# Reading an Antibody Interface, One Mutation at a Time

Our target is a DUF2188 domain-containing protein, possibly one domain of a longer chain, and our binder is an antibody Fv. Everything here is computed, not measured: a model predicts each variant's structure, and shifts in binding are read from how favorable it judges the interface to be.

Target sequence: MGKNQHVTPHPSGGWQVKGEGNQKATKVTDTKQEAIDIARQIAKNQGSELIIHGKDGKIQSKDSHGNDPFPPKG

Starting antibody, heavy chain (HC) and light chain (LC): VH: EVQLVESGGDLVKPGGSLKLSCAASGFLFSDVSLSWVRQTPDKRLEWVATIRQNGGSIYYPDSVKGRFTISRDNAKNTLYLQMSSLKSEDSAMYYCARLGVLSPYSESYWGQGTLVTVSA VL: DIVMTQSPSSLTVTAGEKVTMSCTSSQSLQPNPYTPIFLTWYQQKPGQPPKVLIYWASKRQSGVPDRFTGSGSGTDFTLTISSVQAEDLAVYYCQNDLEFPYTFGGGTKLELK

The two are predicted to dock like this:
Amino acid sequence: MGKNQHVTPHPSGGWQVKGEGNQKATKVTDTKQEAIDIARQIAKNQGSELIIHGKDGKIQSKDSHGNDPFPPKG
Amino acid sequence: EVQLVESGGDLVKPGGSLKLSCAASGFLFSDVSLSWVRQTPDKRLEWVATIRQNGGSIYYPDSVKGRFTISRDNAKNTLYLQMSSLKSEDSAMYYCARLGVLSPYSESYWGQGTLVTVSA
Amino acid sequence: DIVMTQSPSSLTVTAGEKVTMSCTSSQSLQPNPYTPIFLTWYQQKPGQPPKVLIYWASKRQSGVPDRFTGSGSGTDFTLTISSVQAEDLAVYYCQNDLEFPYTFGGGTKLELK
């Protein structure tokens, strides 16, 4: 089962991609868009959601990615 | 148009100091990490420093740690490399660069370089 | 530190030939099976700075011709030029784009007969 992917601000500036429940970021990026693009690719590869946060840490959007709408698993 | 223009390369004696500058234009300077990468005479590429967009995180390899200091002035769109205790193995073309293509929408940019020669 | 190793160090070919060069990393450049592979290929033409050709091991940067293909996984990577053109004469470098310290391969020089 693939973990939902969160895009959040990084404490020292920039942004991070983190799987839900993980303590370490998968990748730290300069810009929000870079983090979104990496997280989108991960969510697509594993059929999970991309969850995008604002600078205040609050969720701004959720995107479902992958093959979930059609395949029996998912 | 993105431009990165390095300056300050010179001939210096071992043990000397030199400060490189990189003037940037054509992109939002404060949004990106910037790096110095050097190319030695044998054409090997070596990363030498990175500073994140707000200056809060700075990274060096062991080969230059303690001798080189990267800094940035976001008001002037300028990146710096202060080099001290220079050695002959520091002789190289020094490039100012934006490294890490982490997205279809991000790009890597490199300047033309500034030459540093360390010799007696 | 992730050690990047390239081979061969040089290639001499005829225009129109297919060229393949390899890059290996001492550690995986893919944190888990679902992430991108953080391997970047650069082209450096004489007198110019390096320029990105391929990111995430296999994605062509904007403006890079179809004849350039990156492939591989884990620790073993390949750059292929399907039909070499005169303008492809350069040194090609692979780079660990996963973590600091960023490290580069030693390069593969491509020359035309």
């Amino acid at each position: 089962m693939g973990k939902n992917q969160h895009v959040t601000p990084h404490p020292s500036g920039g942004w991070q991609v983190k799987g839900e429940g993980n303590q370490k970021a998968t990748k730290v990026t300069d810009t929000k868009q870079e983090a979104i693009d990496i997280a989108r690719q991960i969510a697509k590869n594993q059929g999970s959601e991309l969850i995008i946060h604002g600078k205040d840490g609050k969720i701004q959007s959720k995107d479902s990615h992958g093959n979930d709408p059609f395949p029996p698993k998912g | 148009e993105v431009q990165l223009v390095e300056s300050g390369g010179d001939l210096v004696k071992p043990g000397g100091s030199l400060k490189l500058s990189c003037a940037a234009s054509g992109f939002l300077f404060s949004d990106v990490s910037l790096s110095w990468v050097r190319q030695t005479p044998d054409k090997r590429l070596e990363w030498v420093a990175t500073i994140r967009q707000n200056g809060g995180s700075i990274y060096y390899p062991d080969s230059v740690k303690g001798r080189f200091t990267i800094s940035r002035d976001n008001a002037k769109n300028t990146l710096y490399l202060q080099m001290s205790s220079l050695k002959s193995e520091d002789s190289a073309m020094y490039y100012c660069a934006r490294l890490g293509v982490l997205s279809p929408y991000s790009e890597s940019y490199w300047g033309q370089g500034t030459l540093v020669t360390v010799s007696a | 530190d992730i050690v990047m190793t390239q081979s061969p160090s040089s290639l001499t070919v005829t225009a129109g030939e297919k060229v393949t060069m390899s890059c290996t990393s001492s550690q995986s450049l893919q944190p888990n099976p679902y992430t991108p592979i953080f391997l970047t290929w650069y082209q450096q033409k004489p007198g110019q700075p390096p320029k990105v050709l391929i990111y995430w091991a296999s994605k062509r940067q904007s403006g890079v011709p179809d004849r350039f293909t990156g492939s591989g996984s884990g620790t073993d990577f390949t750059l292929t030029i399907s039909s070499v053109q005169a303008e492809d004469l350069a040194v090609y470098y692979c780079q660990n784009d996963l973590e600091f310290p960023y490290t580069f391969g030693g390069g593969t020089k491509l020359e035309l007969k």

Residues are numbered sequentially along each chain. In the starting model, the antibody sits across a helical face of the target and the strand and loops beside it. HC covers the acidic side. Its R98 forms salt bridges with target D30 and E34, S33 hydrogen-bonds to D30, and S103 and S106 hydrogen-bond to D37 and E34. HC R52 and Q53 reach backbone groups at target G13 and D30, while L102, P104 and Y105 add packing.

LC covers the less charged side. P36 and W56 rest against target I38 and Q41, F38 lies against K27 and I38, T35 meets I42, and Y34 contacts N45 and Q46. The backbones of D97 and L98 hydrogen-bond to K27. This design is our first baseline.

## Trial 1: LC P36Q

The mutation P36Q, in CDR-L1, is predicted to diminish binding, so the baseline stays. In the baseline, P36 sits against target I38 and Q41. The variant's pose is too uncertain to tell us what Q36 does instead. A plausible reason is that a polar side chain suits the apolar surface of I38 less well than proline.

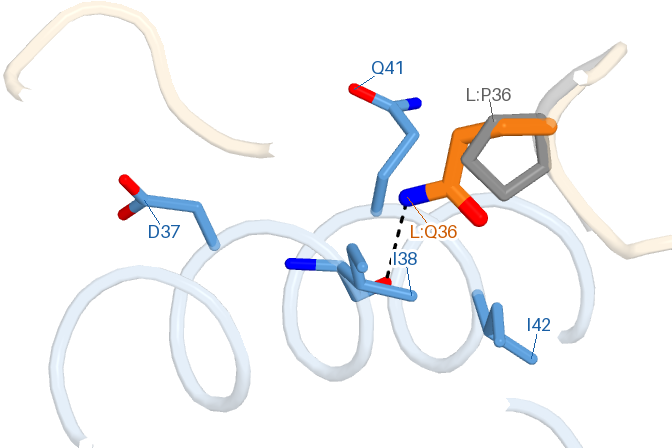
LC P36Q near target residues D37, I38, Q41 and I42, with the old side chain in gray, the new one in orange and the target in blue. Dashes in these pictures mark polar contacts in a single prediction; a bond that most other predictions lack is treated as absent in the text.

## Trial 2: HC L102I

L102I, in CDR-H3, is predicted to be neutral, and the baseline is unchanged. L102 touches target K27, T29 and E34; I102 holds no lasting contact. Its neighbor V101, however, now meets E34 and I38. Perhaps one greasy side chain stands in for another here, keeping the overall balance level.

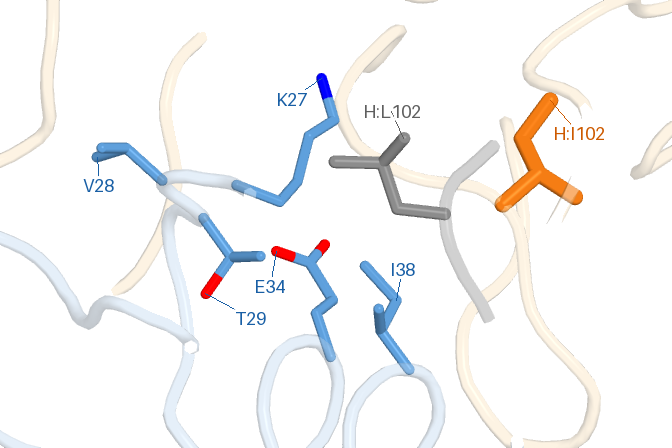
HC L102I near target residues K27, V28, T29, E34 and I38.

## Trial 3: HC D31Y and L102Y, LC D97H and L98R

These four mutations together are predicted to be strongly deleterious, and the baseline stays. Before the change, HC D31 only grazes target D30, HC L102 packs against K27, T29 and E34, and the backbones of LC D97 and L98 hydrogen-bond to K27. No reliable pose shows what replaces these contacts. One possible contributor is LC R98, which brings positive charge toward the target's own positive K27, but nothing here separates the four effects.

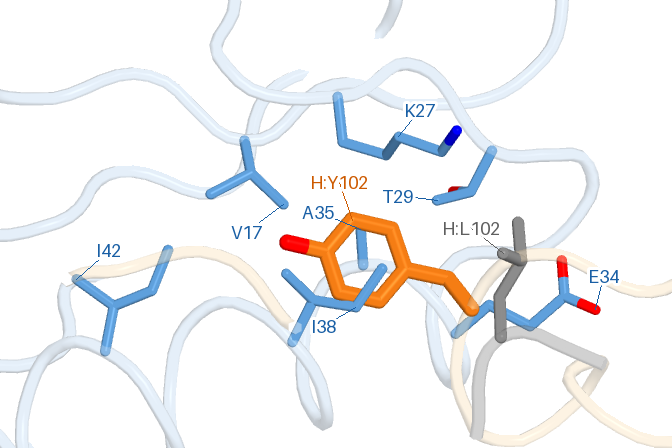
HC L102Y, with the variant laid onto the earlier design's pose, near target residues V17, K27, T29, E34, A35, I38 and I42.

## Trial 4: HC D31Y and Y105H, LC P36H and L98Q

This quartet underperforms the baseline in silico and is not carried forward. Some contacts survive: HC H105 still touches target Q33 and D37, and even adds a hydrogen bond to D37, while LC H36 keeps I38 and Q41. HC Y31 merely brushes D30, as D31 did. The losses lie elsewhere. LC Q98 no longer makes the backbone hydrogen bond to K27, HC L102 leaves E34, and LC W56 leaves Q41. Those losses may outweigh the new bond, though no single mutation can be blamed.

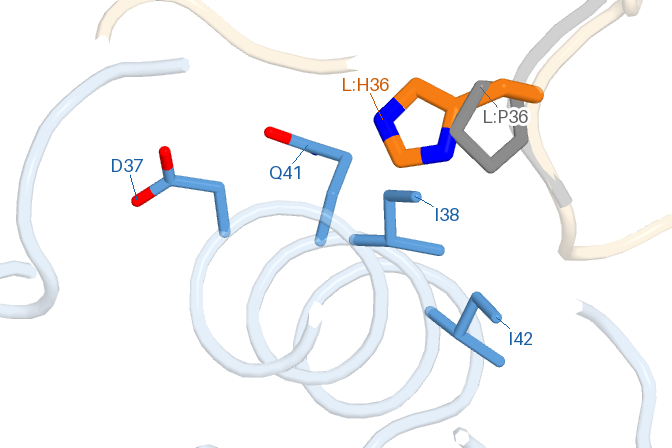
LC P36H near target residues D37, I38, Q41 and I42.

## Trial 5: HC S57N

S57N, in CDR-H2, is expected to leave affinity essentially unchanged, and the baseline stands. Both S57 and N57 lie at the edge of the interface, skimming target S12. HC L102 loses its packing on K27, with no visible penalty overall. A likely reason is that one small polar side chain replaces another where there is little contact to disturb.

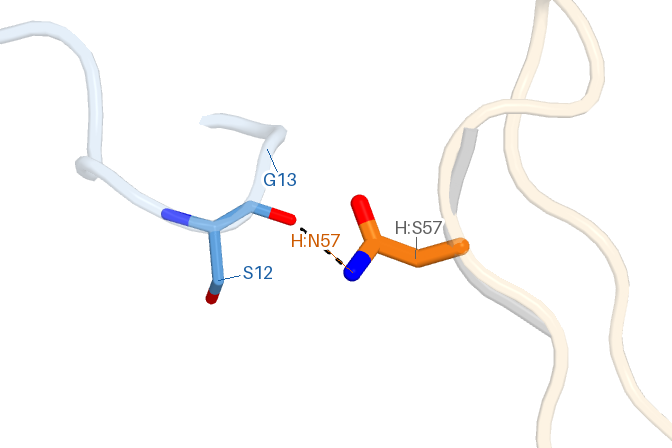
HC S57N, with the old binder laid onto the new pose, near target residues S12 and G13.

## Trial 6: HC G56S and I58T, LC P33I and L98F

Taken together, these four mutations make no real difference to predicted binding, and the baseline remains. HC G56, HC I58 and LC P33 have no steady target contact to begin with, and only HC S56 gains a glancing touch on S12. LC F98 keeps the hydrogen bond to target K27. That bond comes from the antibody's backbone, which probably helps it tolerate the change of side chain.

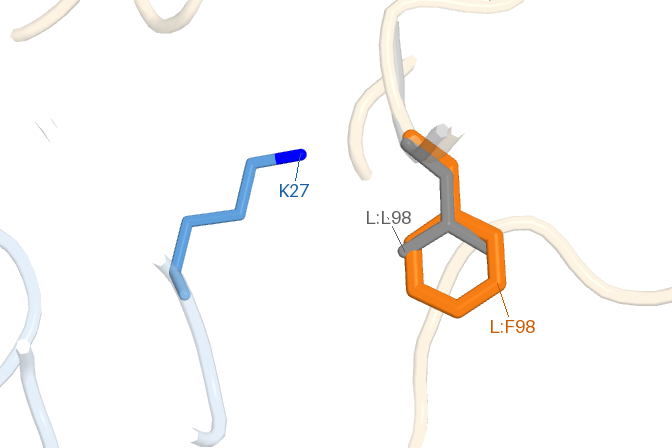
LC L98F near target residue K27.

## Trial 7: LC Q61Y

Q61Y, in CDR-L2, is predicted to boost binding and becomes the new baseline. Yet neither Q61 nor Y61 holds any steady contact with the target. The listed contacts don't explain the gain, so we leave its cause open.

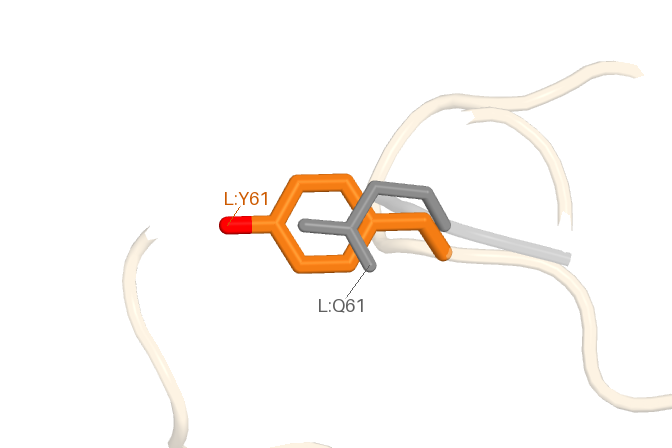
LC Q61Y, with no target residue close enough to be drawn.

## Trial 8: HC Y105V

Against the baseline that now carries LC Y61, HC Y105V is predicted to be neutral, and it is not adopted. Y105 packs against target Q33 and D37; V105 keeps only Q33. Nearby, HC S106 loses its packing on E34. The smaller side chain plausibly covers less surface, but the prediction shows no clear cost.

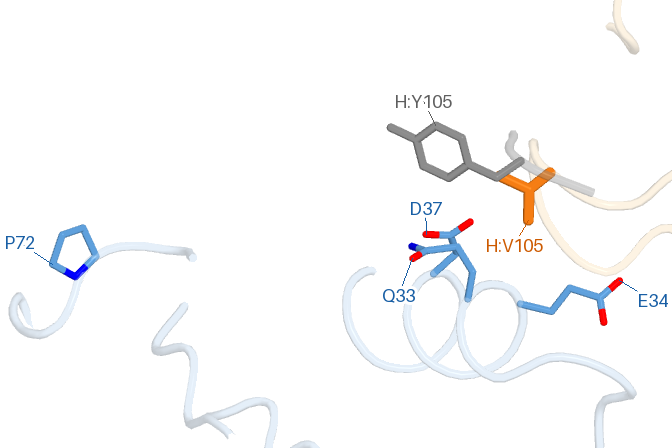
HC Y105V near target residues Q33, E34, D37 and P72.

## Trial 9: HC S103M

S103M is expected to reduce affinity, and the baseline holds. S103 packs against target D37 and hydrogen-bonds to it; M103 makes no steady contact. The damage spreads, as HC R98 loses its salt bridge with E34 and HC L102 lets go of K27 and T29. The likely reason is that methionine's long, nonpolar side chain cannot replace serine's hydrogen bond to an acidic residue.

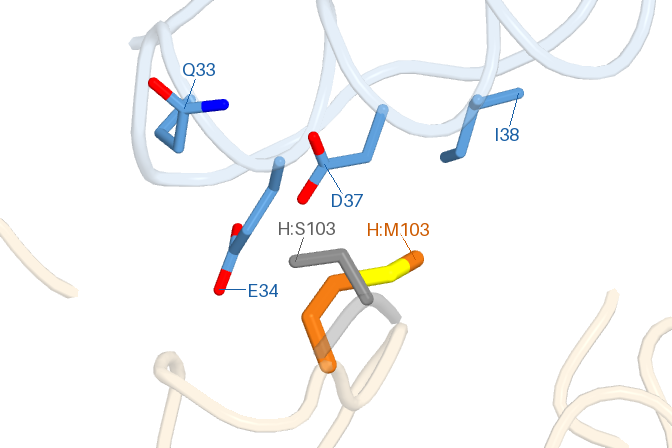
HC S103M near target residues Q33, E34, D37 and I38.

## Trial 10: LC W56A

W56A is predicted to be deleterious, so W56 stays in the baseline. That tryptophan lies against target I38 and Q41, and A56 reaches neither. HC P104 also loses D37, and LC F38 loses I38. HC R52 and Q53 pick up contacts with S12, G13 and D30, but they don't rescue the prediction. Losing a large aromatic surface is the simplest explanation.

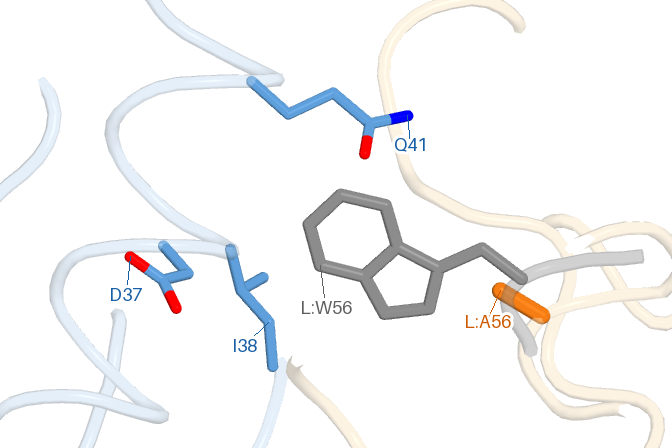
LC W56A near target residues D37, I38 and Q41.

## Trial 11: HC Y105S

Y105S outperforms the baseline in silico and replaces it. Y105 offers packing on target Q33 and D37. S105 keeps Q33 and adds hydrogen bonds: its side chain bonds to D37 and to the backbone of E34, and its own backbone also bonds to D37. A small polar residue seems to fit this acidic stretch, trading bulk for hydrogen bonds.

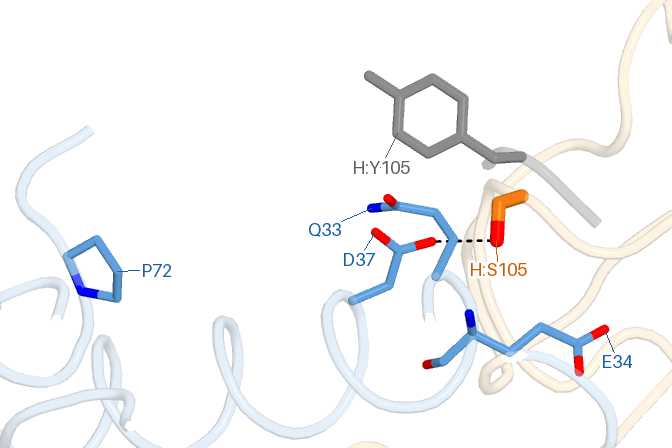
HC Y105S near target residues Q33, E34, D37 and P72.

## Trial 12: HC G55P, G56S and E107K, LC P31Y

This set of four is predicted to enhance affinity, and all four mutations enter the baseline. The three HC positions make no steady target contact before or after. LC P31 makes none either, but Y31 packs against target T26 and K27 and hydrogen-bonds to the backbone of T26. HC R52 also shifts, giving up the backbone of G13 for S12 and the backbone of T29. The new tyrosine contacts may contribute, but the gain belongs to the set.

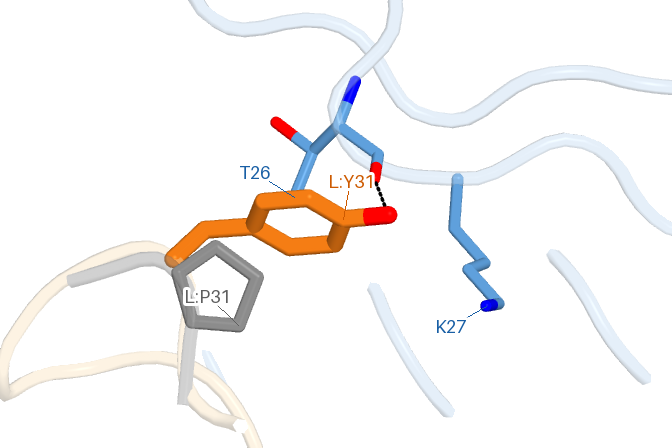
LC P31Y near target residues T26 and K27.

## Trial 13: HC L28A, I58T and S105Y, LC Y31P

This combination, which reverses two mutations already in the baseline, is predicted to diminish binding and is set aside. HC Y105 keeps target Q33 but loses the hydrogen bonds S105 makes to E34 and D37. LC P31 still touches T26 but loses its hydrogen bond there and its packing on K27. HC L28 and I58 have no steady contacts to lose. HC Q53 and LC W56 also give up packing, on D30 and Q41. Fewer polar contacts may explain the drop, but the two reversals are not separated.

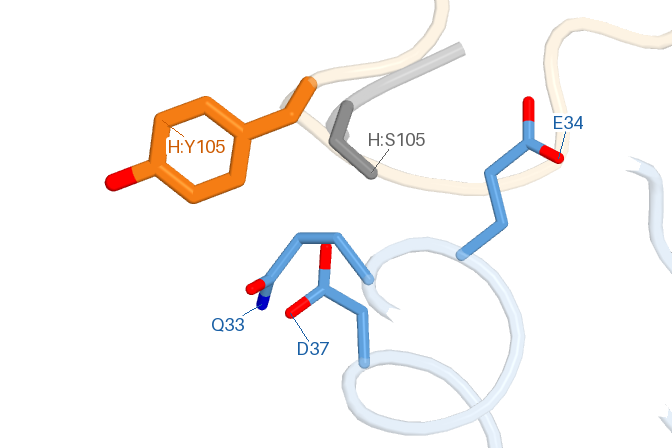
HC S105Y near target residues Q33, E34 and D37.

## Trial 14: HC Q53S and S106N, LC Y34V and F38E

Predicted binding falls sharply with these four mutations, and the baseline stays. HC S53 only skims target D30, losing Q53's hydrogen bond there and its packing on G13. HC N106 keeps its contacts with E34, and LC V34 keeps those with N45 and Q46. LC E38 gains a salt bridge with K27 but no longer packs against I38. Swapping an aromatic ring for a charge beside an apolar residue is a plausible part of the loss, alongside Q53S.

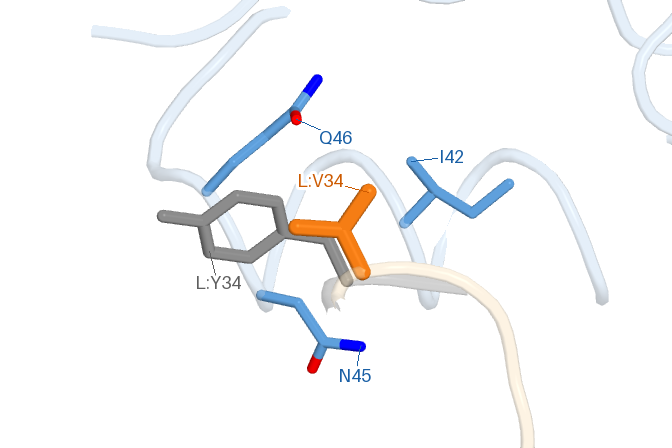
LC Y34V near target residues I42, N45 and Q46.

## Trial 15: HC D31N and R98N, LC P36H and F38E

This set, too, is predicted to be strongly deleterious, leaving the baseline as it was. HC N98 makes no steady contact, so both of R98's salt bridges, to target D30 and E34, disappear. LC E38 again swaps its packing for a salt bridge with K27. LC H36 holds on to I38 and Q41, and HC N31 still just grazes D30. Losing a positive charge that faces two acidic residues probably hurts, but F38E is present as well.

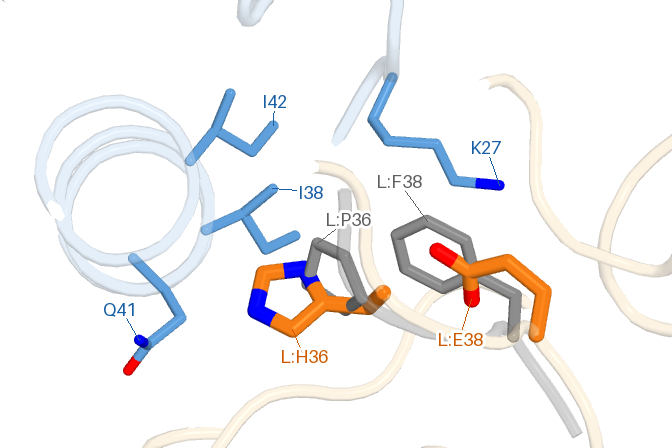
LC P36H and F38E near target residues K27, I38, Q41 and I42.

## Trial 16: LC Y31M

Y31M is predicted to be neutral, so the baseline keeps Y31. M31 still packs against target T26 but loses the hydrogen bond to its backbone and the contact with K27. Side-chain reach toward T26 may matter more here than that one hydrogen bond.

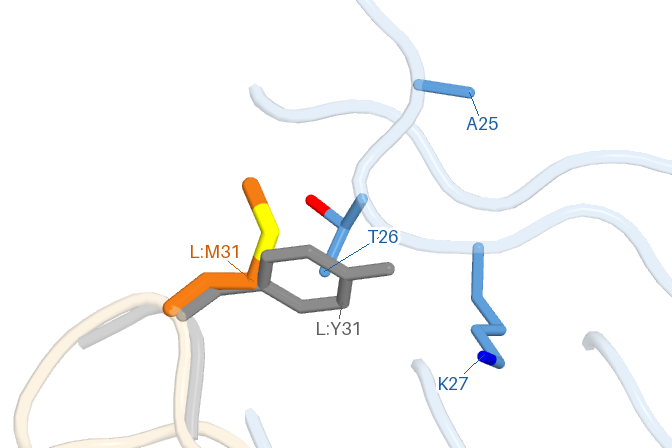
LC Y31M near target residues A25, T26 and K27.

## The final design

The overall best is the baseline set in trial 12. It carries HC G55P, G56S, Y105S and E107K with LC P31Y and Q61Y, and its predicted binding is far better than the start's.

Final antibody, heavy and light chains: VH: EVQLVESGGDLVKPGGSLKLSCAASGFLFSDVSLSWVRQTPDKRLEWVATIRQNPSSIYYPDSVKGRFTISRDNAKNTLYLQMSSLKSEDSAMYYCARLGVLSPSSKSYWGQGTLVTVSA VL: DIVMTQSPSSLTVTAGEKVTMSCTSSQSLQYNPYTPIFLTWYQQKPGQPPKVLIYWASKRYSGVPDRFTGSGSGTDFTLTISSVQAEDLAVYYCQNDLEFPYTFGGGTKLELK

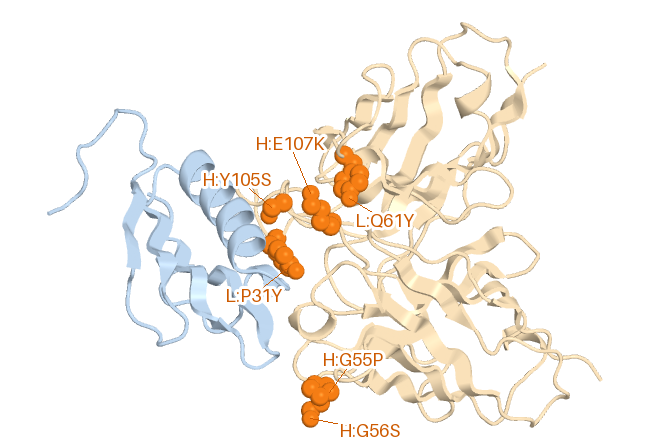
The whole final complex, with the target in pale blue, the binder in pale orange and the side chains that differ from the start as orange spheres.

## What this target wants from a binder

The predictions favor matching each side of the antibody to the surface it meets. Opposite target D30, E34 and D37, HC calls for positive charge and small polar groups. R98 supplies the charge, and its loss coincides with a steep drop, though in a mixed set. S103 is better supported, since methionine alone is predicted to hurt. At 105, serine beats tyrosine, while valine merely matches it. At 102, isoleucine does as well as leucine.

Opposite I38 and Q41, LC calls for apolar and aromatic surface. W56 has direct support, because alanine alone is predicted to weaken binding. P36 is preferred over glutamine; histidine keeps the contacts but appears only in losing sets. F38 looks worth keeping, since both sets with glutamate there fall sharply, despite a new salt bridge with K27.

Near T26 and K27, LC 31 favors a side chain with reach, and tyrosine and methionine score alike. LC 98 contacts K27 through its backbone and tolerates phenylalanine, while arginine and glutamine occur only in losing sets. HC S33, R52 and N54 contact D30 or the loop at P11 and S12 in the final model, but no mutation tests them.

The things to avoid, then, are long nonpolar side chains at HC 103, a stripped-down LC 56 and a negative charge at LC 38. LC Q61Y remains a reminder that a predicted gain can come without a contact to explain it.